# Substitutions in a minibinder against a Pseudomonas antitoxin

The target was the antitoxin subunit of a Pseudomonas toxin-antitoxin system.

Target sequence: MSAKKKDDVADEAVKDAGRFTSAQMRQLEAAVKISGRKKPAVTTTATDHPPRMVAILLSGNVGDDRMEIYRAVRNGFPLQSVLNMIENSEVYKQRGVLSKIVGASDRTLARRLKTPNEILTSEQSTRALNYAEVLEKATEVLGSRELAEQWMVKPARGLDGEIPIDLISNSVGYELVTDFLTRIEYGVY

Starting binder sequence: SEEERERHEEFLRKLRAIIQEFVDLVNEYNRAKAAGEDVDDVDSRFYIKSANIRKKLKRLEAGAATEEEKQQVRDFIKFYQAVSLAFLKSS

Here is the predicted structure of the unmutated complex.
């Protein structure tokens, strides 16, 4: 083996020790190019942990304590809390989730928005929690808020072709979506 | 030490294997599209397999011995998420 070939092998070993392998990165870039898609920008240092949707909805201080979440929903929370949650999801803004949660016509909703500190019913608060929990779980299971939101608005084969965001306002639909995400999480079907 | 070197080599071996899984997934996606498979089926398989890859990356990061190793995994996670989004967003 020539001295130059030995140096090249040593250089590749140093690169492997501190970085991705150059060959695998080139394979990924080639596969992206074959798909006809632009290579995405990977320059952001944004956190890979977006704010928890349930924490936003419940004003920040509820961990994983299911009894505290139950009490918050039973007592109801202000419409402002739902507005805060929706502002943290482009898909929920665009797909009319607010009206689905409140269960009101556009006219009634416009009136209600003038009093955002009024407390929602337990039923309305439960629907808001369902939306928050689904997006939060999809974010965790699928890897990012953006991937979760893309999944939420496309027909899903594992949901019999239904679009996930359209199922959440119904209690049976909510269960179907959360059960599906659990199956993905644990690698069952 | 020799133990530290062996641990780091095992970390790199695991990371390279996971990166290869993602390379294989992206190539599978491109082959399925070229074969005319239904986009919703192809996307659904991609979501499932990429979620499994992400779980492996998070476990590797958590078990890594040094901050340099953890950062190397985080850098790949950011790249993996960006590539995955590019593949799924334009469908």
């Amino acid at each position: 083996m020539s001295a130059k070939k030995k140096d090249d092998v040593a250089d590749e070993a140093v690169k492997d020790a501190g970085r991705f392998t150059s060959a695998q990165m080139r394979q990924l870039e080639a596969a992206v190019k074959i798909s006809g898609r632009k290579k995405p920008a990977v320059t952001t240092t944004a956190t890979d942990h977006p704010p928890r949707m349930v924490a936003i909805l419940l004003s920040g201080n509820v961990g994983d304590d299911r009894m505290e979440i139950y009490r918050a929903v039973r007592n109801g929370f202000p419409l402002q809390s739902v507005l805060n949650m929706i502002e943290n999801s482009e898909v929920y803004k665009q797909r009319g989730v607010l009206s689905k949660i409140v269960g009101a016509s556009d006219r009634t909703l416009a009136r209600r928005l003038k009093t955002p500190n009024e407390i929602l019913t337990s039923e309305q608060s439960t629907r808001a929690l369902n939306y928050a929990e689904v997006l939060e779980k999809a974010t965790e299971v699928l890897g990012s808020r953006e991937l979760a939101e893309q999944w939420m608005v496309k027909p899903a084969r594992g949901l019999d072709g239904e679009i996930p965001i359209d199922l959440i306002s119904n209690s049976v639909g909510y269960e179907l979506v959360t059960d599906f995400l659990t199956r993905i999480e644990y690698g069952v079907y | 030490s020799e133990e530290e070197r062996e641990r780091h080599e095992e970390f790199l071996r695991k990371l390279r294997a996971i990166i290869q899984e993602f390379v294989d997934l992206v190539n599978e996606y491109n082959r399925a599209k070229a074969a005319g498979e239904d986009v919703d089926d192809v996307d659904s398989r991609f979501y499932i397999k990429s979620a499994n890859i992400r779980k492996k990356l998070k476990r590797l990061e958590a078990g890594a011995a040094t901050e340099e190793e953890k950062q190397q995994v985080r850098d790949f996670i950011k790249f993996y998420q960006a590539v995955s989004l590019a593949f799924l967003k334009s469908s």

All structures and binding effects described here were predicted by computation, and none was measured.

## The binder's helices and the surface around target W151

The first candidate, V26F/I48R, changed V26 in binder helix 1, which touched target A31, and I48 in helix 2, which touched target I184. Predicted affinity decreased sharply relative to the starting design, which remained the current lead. The complex could not be modelled reliably. Added bulk or a charge at these nonpolar contacts may have been responsible, but the substitutions were not tested separately.

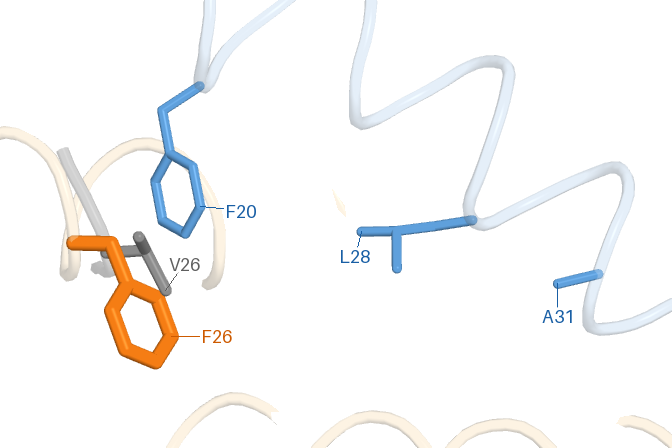
V26F near target F20, L28 and A31, with the old side chain in gray, the new one in orange and target residues in blue. The close-ups each come from a single predicted structure, whose polar contacts are dashed; only those that persist from model to model count as bonds in the text.

H8M replaced a helix 1 histidine that had no consistent contact with the target. Here the substitution kept predicted binding about steady, and it was not retained. The methionine also found no lasting partner, although elsewhere binder V26 gained a contact with target L28 and binder N52 a hydrogen bond to target Y189.

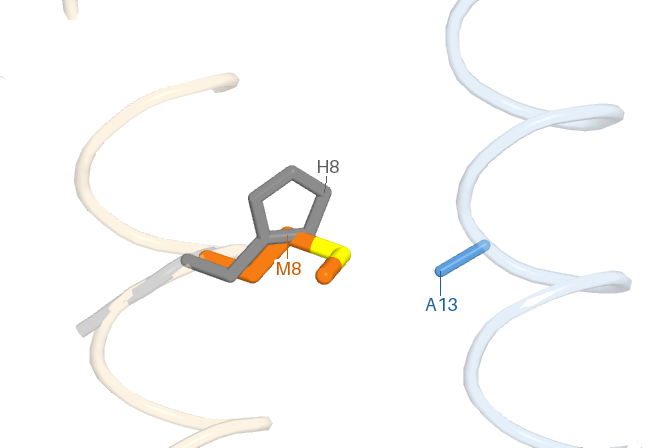
H8M near target A13, with the previous binder superimposed on the new pose.

Y47F removed the hydroxyl from a helix 2 tyrosine that lay against target L142 and W151 and hydrogen-bonded to the backbone of L147 and W151. The change was expected to strengthen the complex greatly, and this candidate became the current lead. Binder F47 kept target L142 and W151 and added Q150 and K154. The site probably suited a wholly nonpolar ring, with the hydroxyl's bonds failing to repay the cost of taking it out of water.

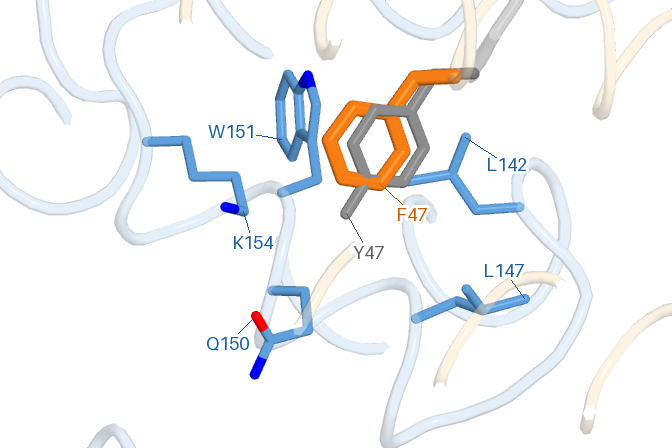
Y47F among target L142, L147, Q150, W151 and K154.

D43Y/L85K altered D43 in helix 2, which formed a salt bridge with target K154, and L85 in helix 3, which rested on target E146 and L147. With this pair in place, the target was predicted to be engaged far worse than by the current lead, and both were dropped. No dependable bound arrangement emerged. Losing the salt bridge or placing a charge beside target L147 could each have contributed.

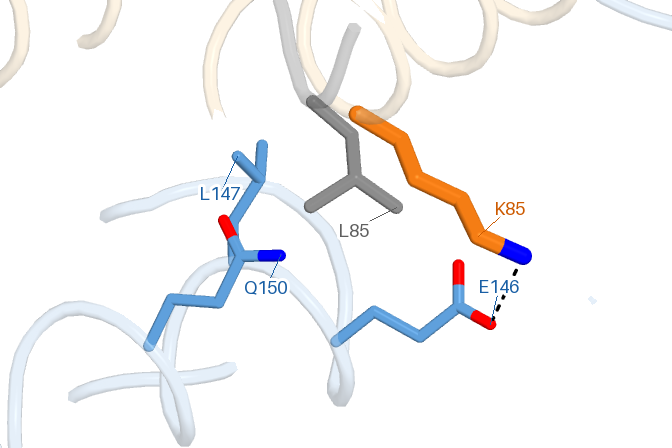
L85K beside target E146, L147 and Q150.

F47V put a small branched side chain in place of the binder ring that contacted target L142, Q150, W151 and K154. The variant's computed affinity fell far below that of the current lead, so F47 stayed. Valine still touched target L142 and W151 but lost Q150 and K154, and contacts gained by binder L88 and S90 did not compensate. The position apparently needed reach as well as nonpolar character.

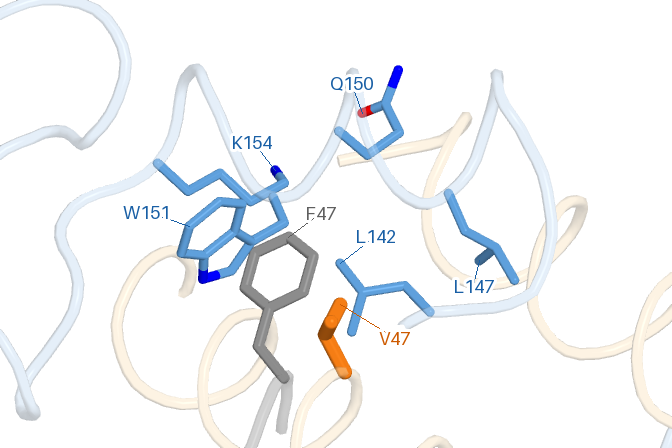
F47V among target L142, L147, Q150, W151 and K154.

## The target backbone near G143 and E185

R54Y exchanged a helix 2 arginine that hydrogen-bonded to the backbone of target E140 and lay against G143. Here the substitution raised predicted binding and joined the current lead. Tyrosine kept only the contact with target G143. Binder Q81 gained target S144 but lost L147, while binder F47 and F76 lost target L142 and F20, respectively. The contacts alone did not explain the gain, though a flat ring may fit well over the backbone that glycine leaves exposed.

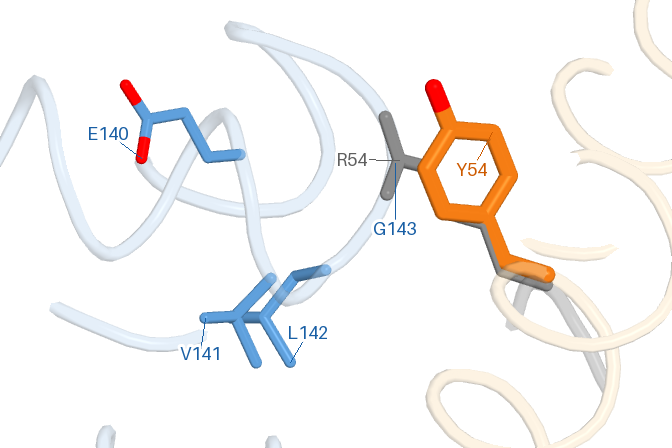
R54Y beside target E140, V141, L142 and G143.

K55R/A82Q changed K55 in helix 2, hydrogen-bonded to the backbone of target E185, and A82 in helix 3, which touched target P40. The pair was expected to leave the strength of the complex about unchanged and was not kept. Arginine bonded to the backbone of target I184 instead, and glutamine only grazed target P40, A41 and V42. One backbone bond seemingly stood in for another.

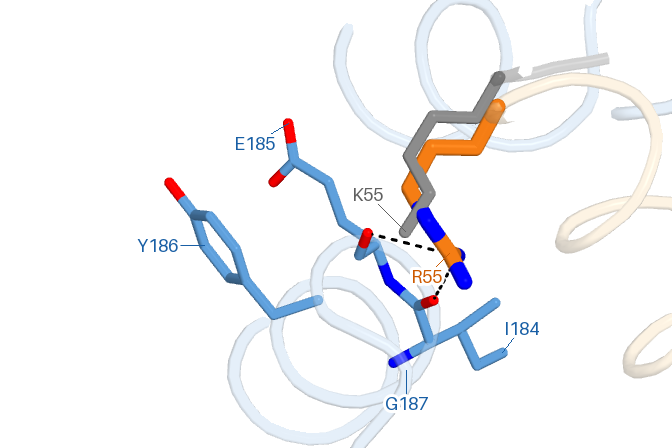
K55R beside target I184, E185, Y186 and G187.

## The region around target F20 and L28

L15H replaced a helix 1 leucine that lacked a stable partner on the target. With histidine in place, the modelled target was engaged about as well as by the current lead, which kept its leucine. The histidine reached target F20, but this contact appeared to add little.

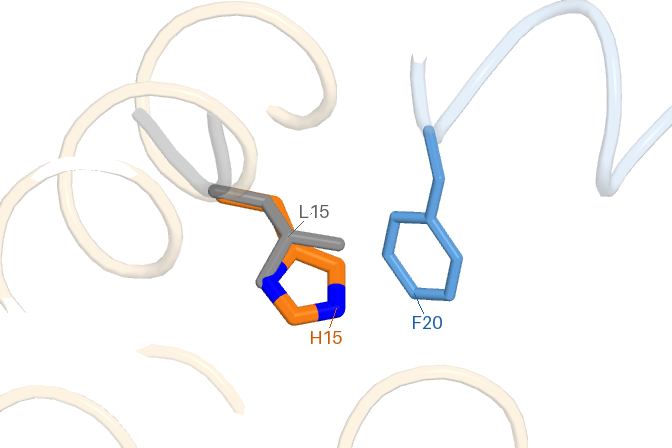
L15H next to target F20.

V23T/F79I altered V23 in helix 1, which touched target Q27 and L28, and F79 in helix 3, which touched target M25 and L28. Predicted affinity increased, and the variant became the current lead. Threonine kept target L28, while isoleucine only brushed target Q27, L28 and A31.

The binding pose also moved. Binder R16, I19 and Q20 lost their contacts with target Q24, binder F47 regained target L142, and binder Y80 hydrogen-bonded to the backbone of target L142 and settled against L147. The benefit may have come from this repositioning, and it could not be assigned to either substitution alone.

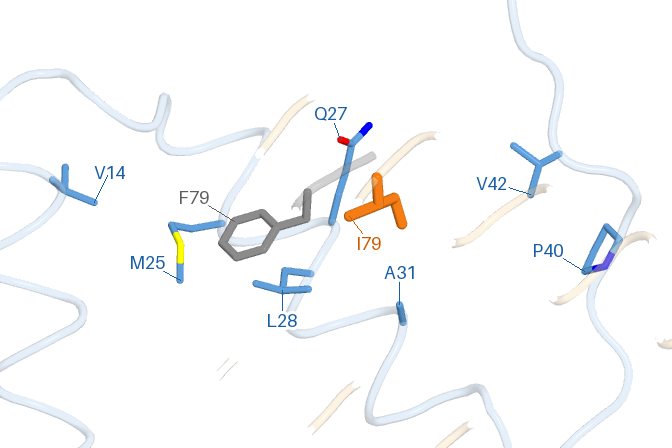
F79I with nearby target residues, including M25, Q27, L28 and A31.

F22Y/N30L changed two helix 1 residues: F22, which lay on target L28, and N30, which skimmed target F20. Here the pair held computed binding roughly level and was not carried forward. In a shifted pose, tyrosine kept target L28 and leucine met target M25. Binder V83 and L85 lost target F20 and Q150, respectively, while binder R45 moved away from the like charge of target R157. Gains and losses may have cancelled.

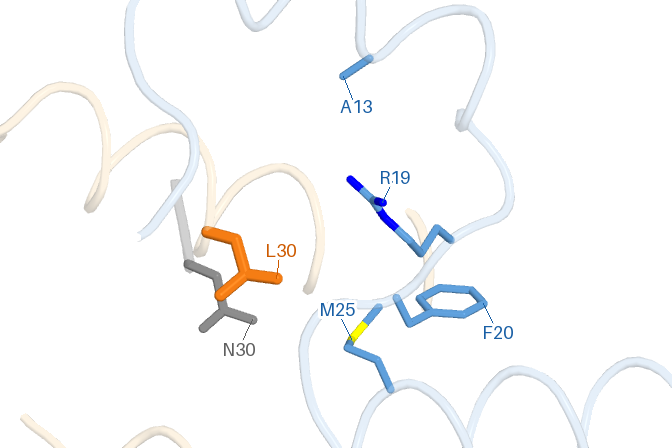
N30L near target A13, R19, F20 and M25.

I79V shortened the helix 3 isoleucine that lightly touched target Q27, L28 and A31. The complex was expected to be about as strong as before, so I79 remained. The pose moved, valine rested on target L28, and binder V83 lost target F20. Either branched nonpolar side chain seemed adequate here.

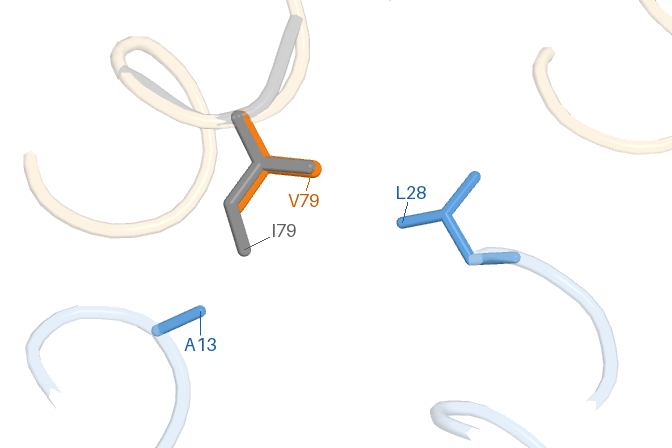
I79V near target A13 and L28, with the previous binder superimposed on the new pose.

N30W placed a large aromatic group in helix 1, where asparagine had made only a glancing contact with target F20. With tryptophan in place, predicted engagement was similar to that of the current lead, which was retained. As the binder shifted, tryptophan hydrogen-bonded to the backbone of target A13 and lay against A17. As with L15H, extra contact near the target's N-terminus seemed to be worth little.

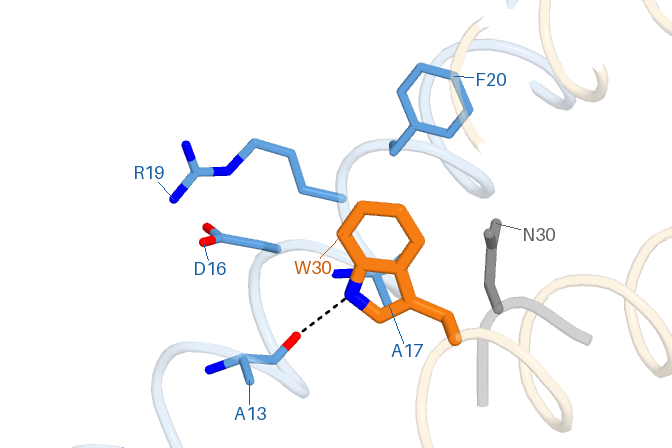
N30W near target A13, D16, A17, R19 and F20.

## Contacts along binder helices 2 and 3

F47M/Q72M replaced the helix 2 ring lying against target L142, Q150, W151 and K154, along with a helix 3 glutamine that grazed target I34, S35 and R37. The variant's predicted affinity roughly matched that of the current lead, and it was not adopted. In an altered pose, binder M47 held target W151 and K154, while binder M72 only brushed target V32. Methionine may have supplied the nonpolar reach that valine lacked, although the accompanying substitution left this uncertain.

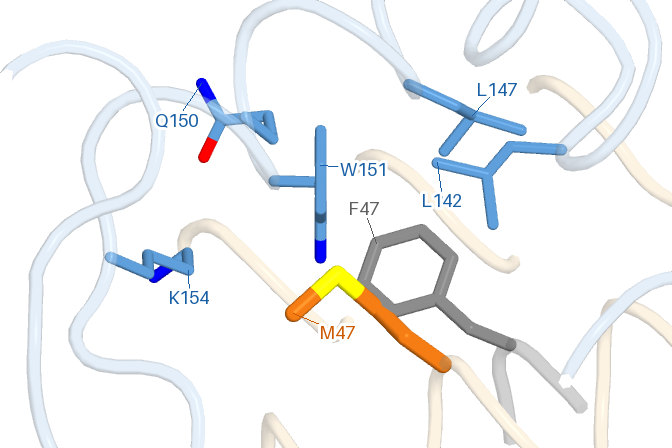
F47M among target L142, L147, Q150, W151 and K154.

Y54Q put a flexible polar side chain in place of the helix 2 tyrosine, which by then contacted both target L142 and G143. Here the substitution lowered predicted binding steeply, and Y54 was kept. Glutamine touched only target G143. The pose changed, with helix 1 gaining contacts at target Q24, Q27 and A31 and helix 3 losing contacts at target F20, L147 and K154. Since arginine had also ranked below tyrosine, a broad aromatic surface was probably what this site favored.

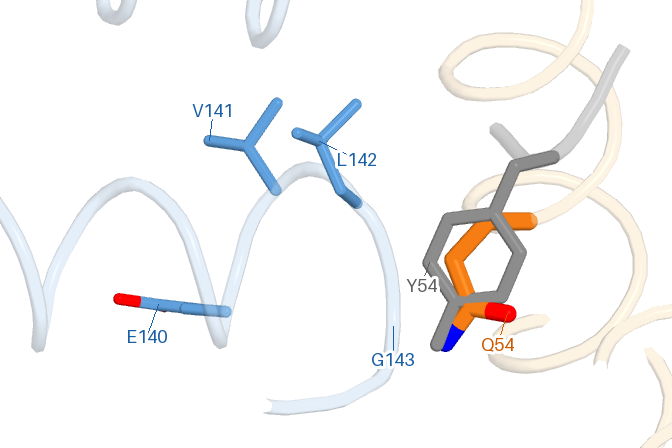
Y54Q beside target E140, V141, L142 and G143.

A82K introduced a long, charged side chain at a helix 3 position that no longer touched the target consistently. It was expected to leave the stability of the complex essentially unchanged and was not retained. Lysine reached target V42 in a shifted pose. Together with the earlier candidate containing A82Q, this suggested a tolerant position at the rim of the interface.

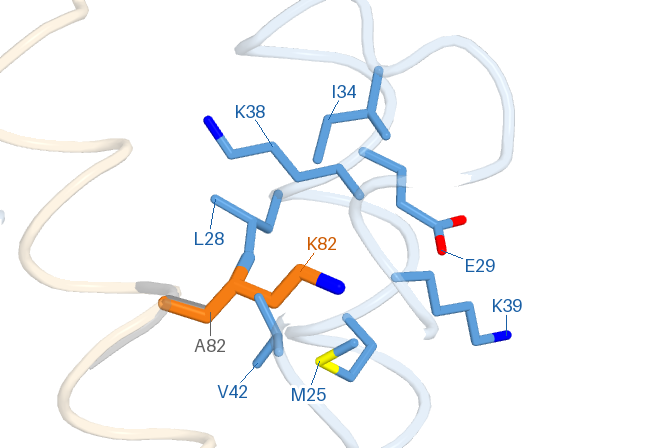
A82K near target residues including K38, K39 and V42, with the previous binder superimposed on the new pose.

S44D/K78R changed S44 in helix 2, which touched target R157 and hydrogen-bonded to its backbone, and K78 in helix 3, which had no regular partner. With both in place, the target was predicted to be engaged about as well as by the current lead, and neither was kept. Aspartate preserved the serine's contacts and added target A156, but formed no salt bridge with R157. Arginine scarcely reached target T43, and binder L88 lost its packing against target K154 as the pose moved, perhaps offsetting any gain.

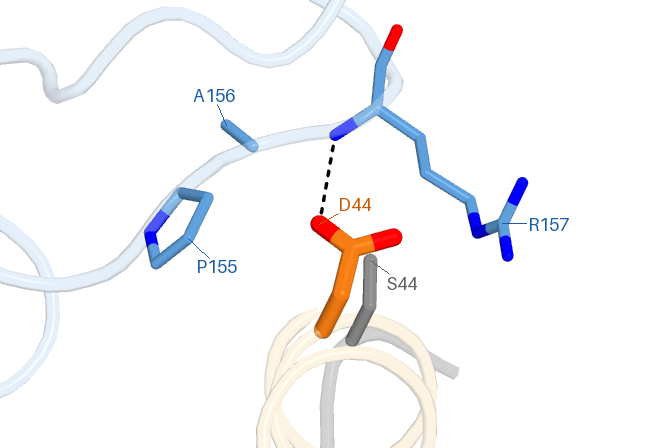
S44D beside target P155, A156 and R157.

## The interface as a whole

The best design overall carried V23T/Y47F/R54Y/F79I and was predicted to bind far better than the starting design, with a confidently modelled interface.

Final binder sequence: SEEERERHEEFLRKLRAIIQEFTDLVNEYNRAKAAGEDVDDVDSRFFIKSANIYKKLKRLEAGAATEEEKQQVRDFIKIYQAVSLAFLKSS

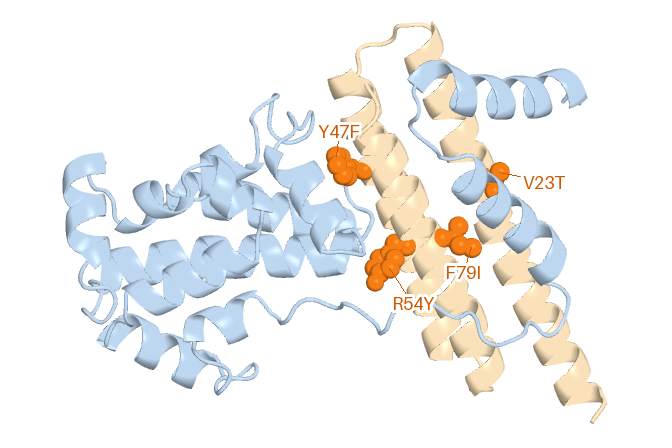
The whole final complex, with the target in pale blue, the binder in pale orange and the side chains that differ from the start as orange spheres.

The predictions pointed most clearly to two positions in binder helix 2. At position 47 they favored a large nonpolar side chain reaching target W151 and K154: phenylalanine ranked far above tyrosine and valine, and methionine appeared acceptable within a pair. At position 54 they favored tyrosine over arginine or glutamine against target L142 and G143. Binder T23 and I79, near target L28, were favored together, and valine served about equally at 79.

In the final model, binder Y80, Q81, S84, L85, L88 and K89 supported these positions along the target stretch from L142 to K154. Binder D41 and D43 formed salt bridges with target R157 and K154, respectively. The predictions argued against V26F/I48R and D43Y/L85K, so the cautious choice was to keep position 26 small, 43 acidic, and 48 and 85 nonpolar, although none was tested alone. They offered little reward for new peripheral contacts from binder positions 15, 30 or 82, and favored preserving the close packing around target G143 and W151.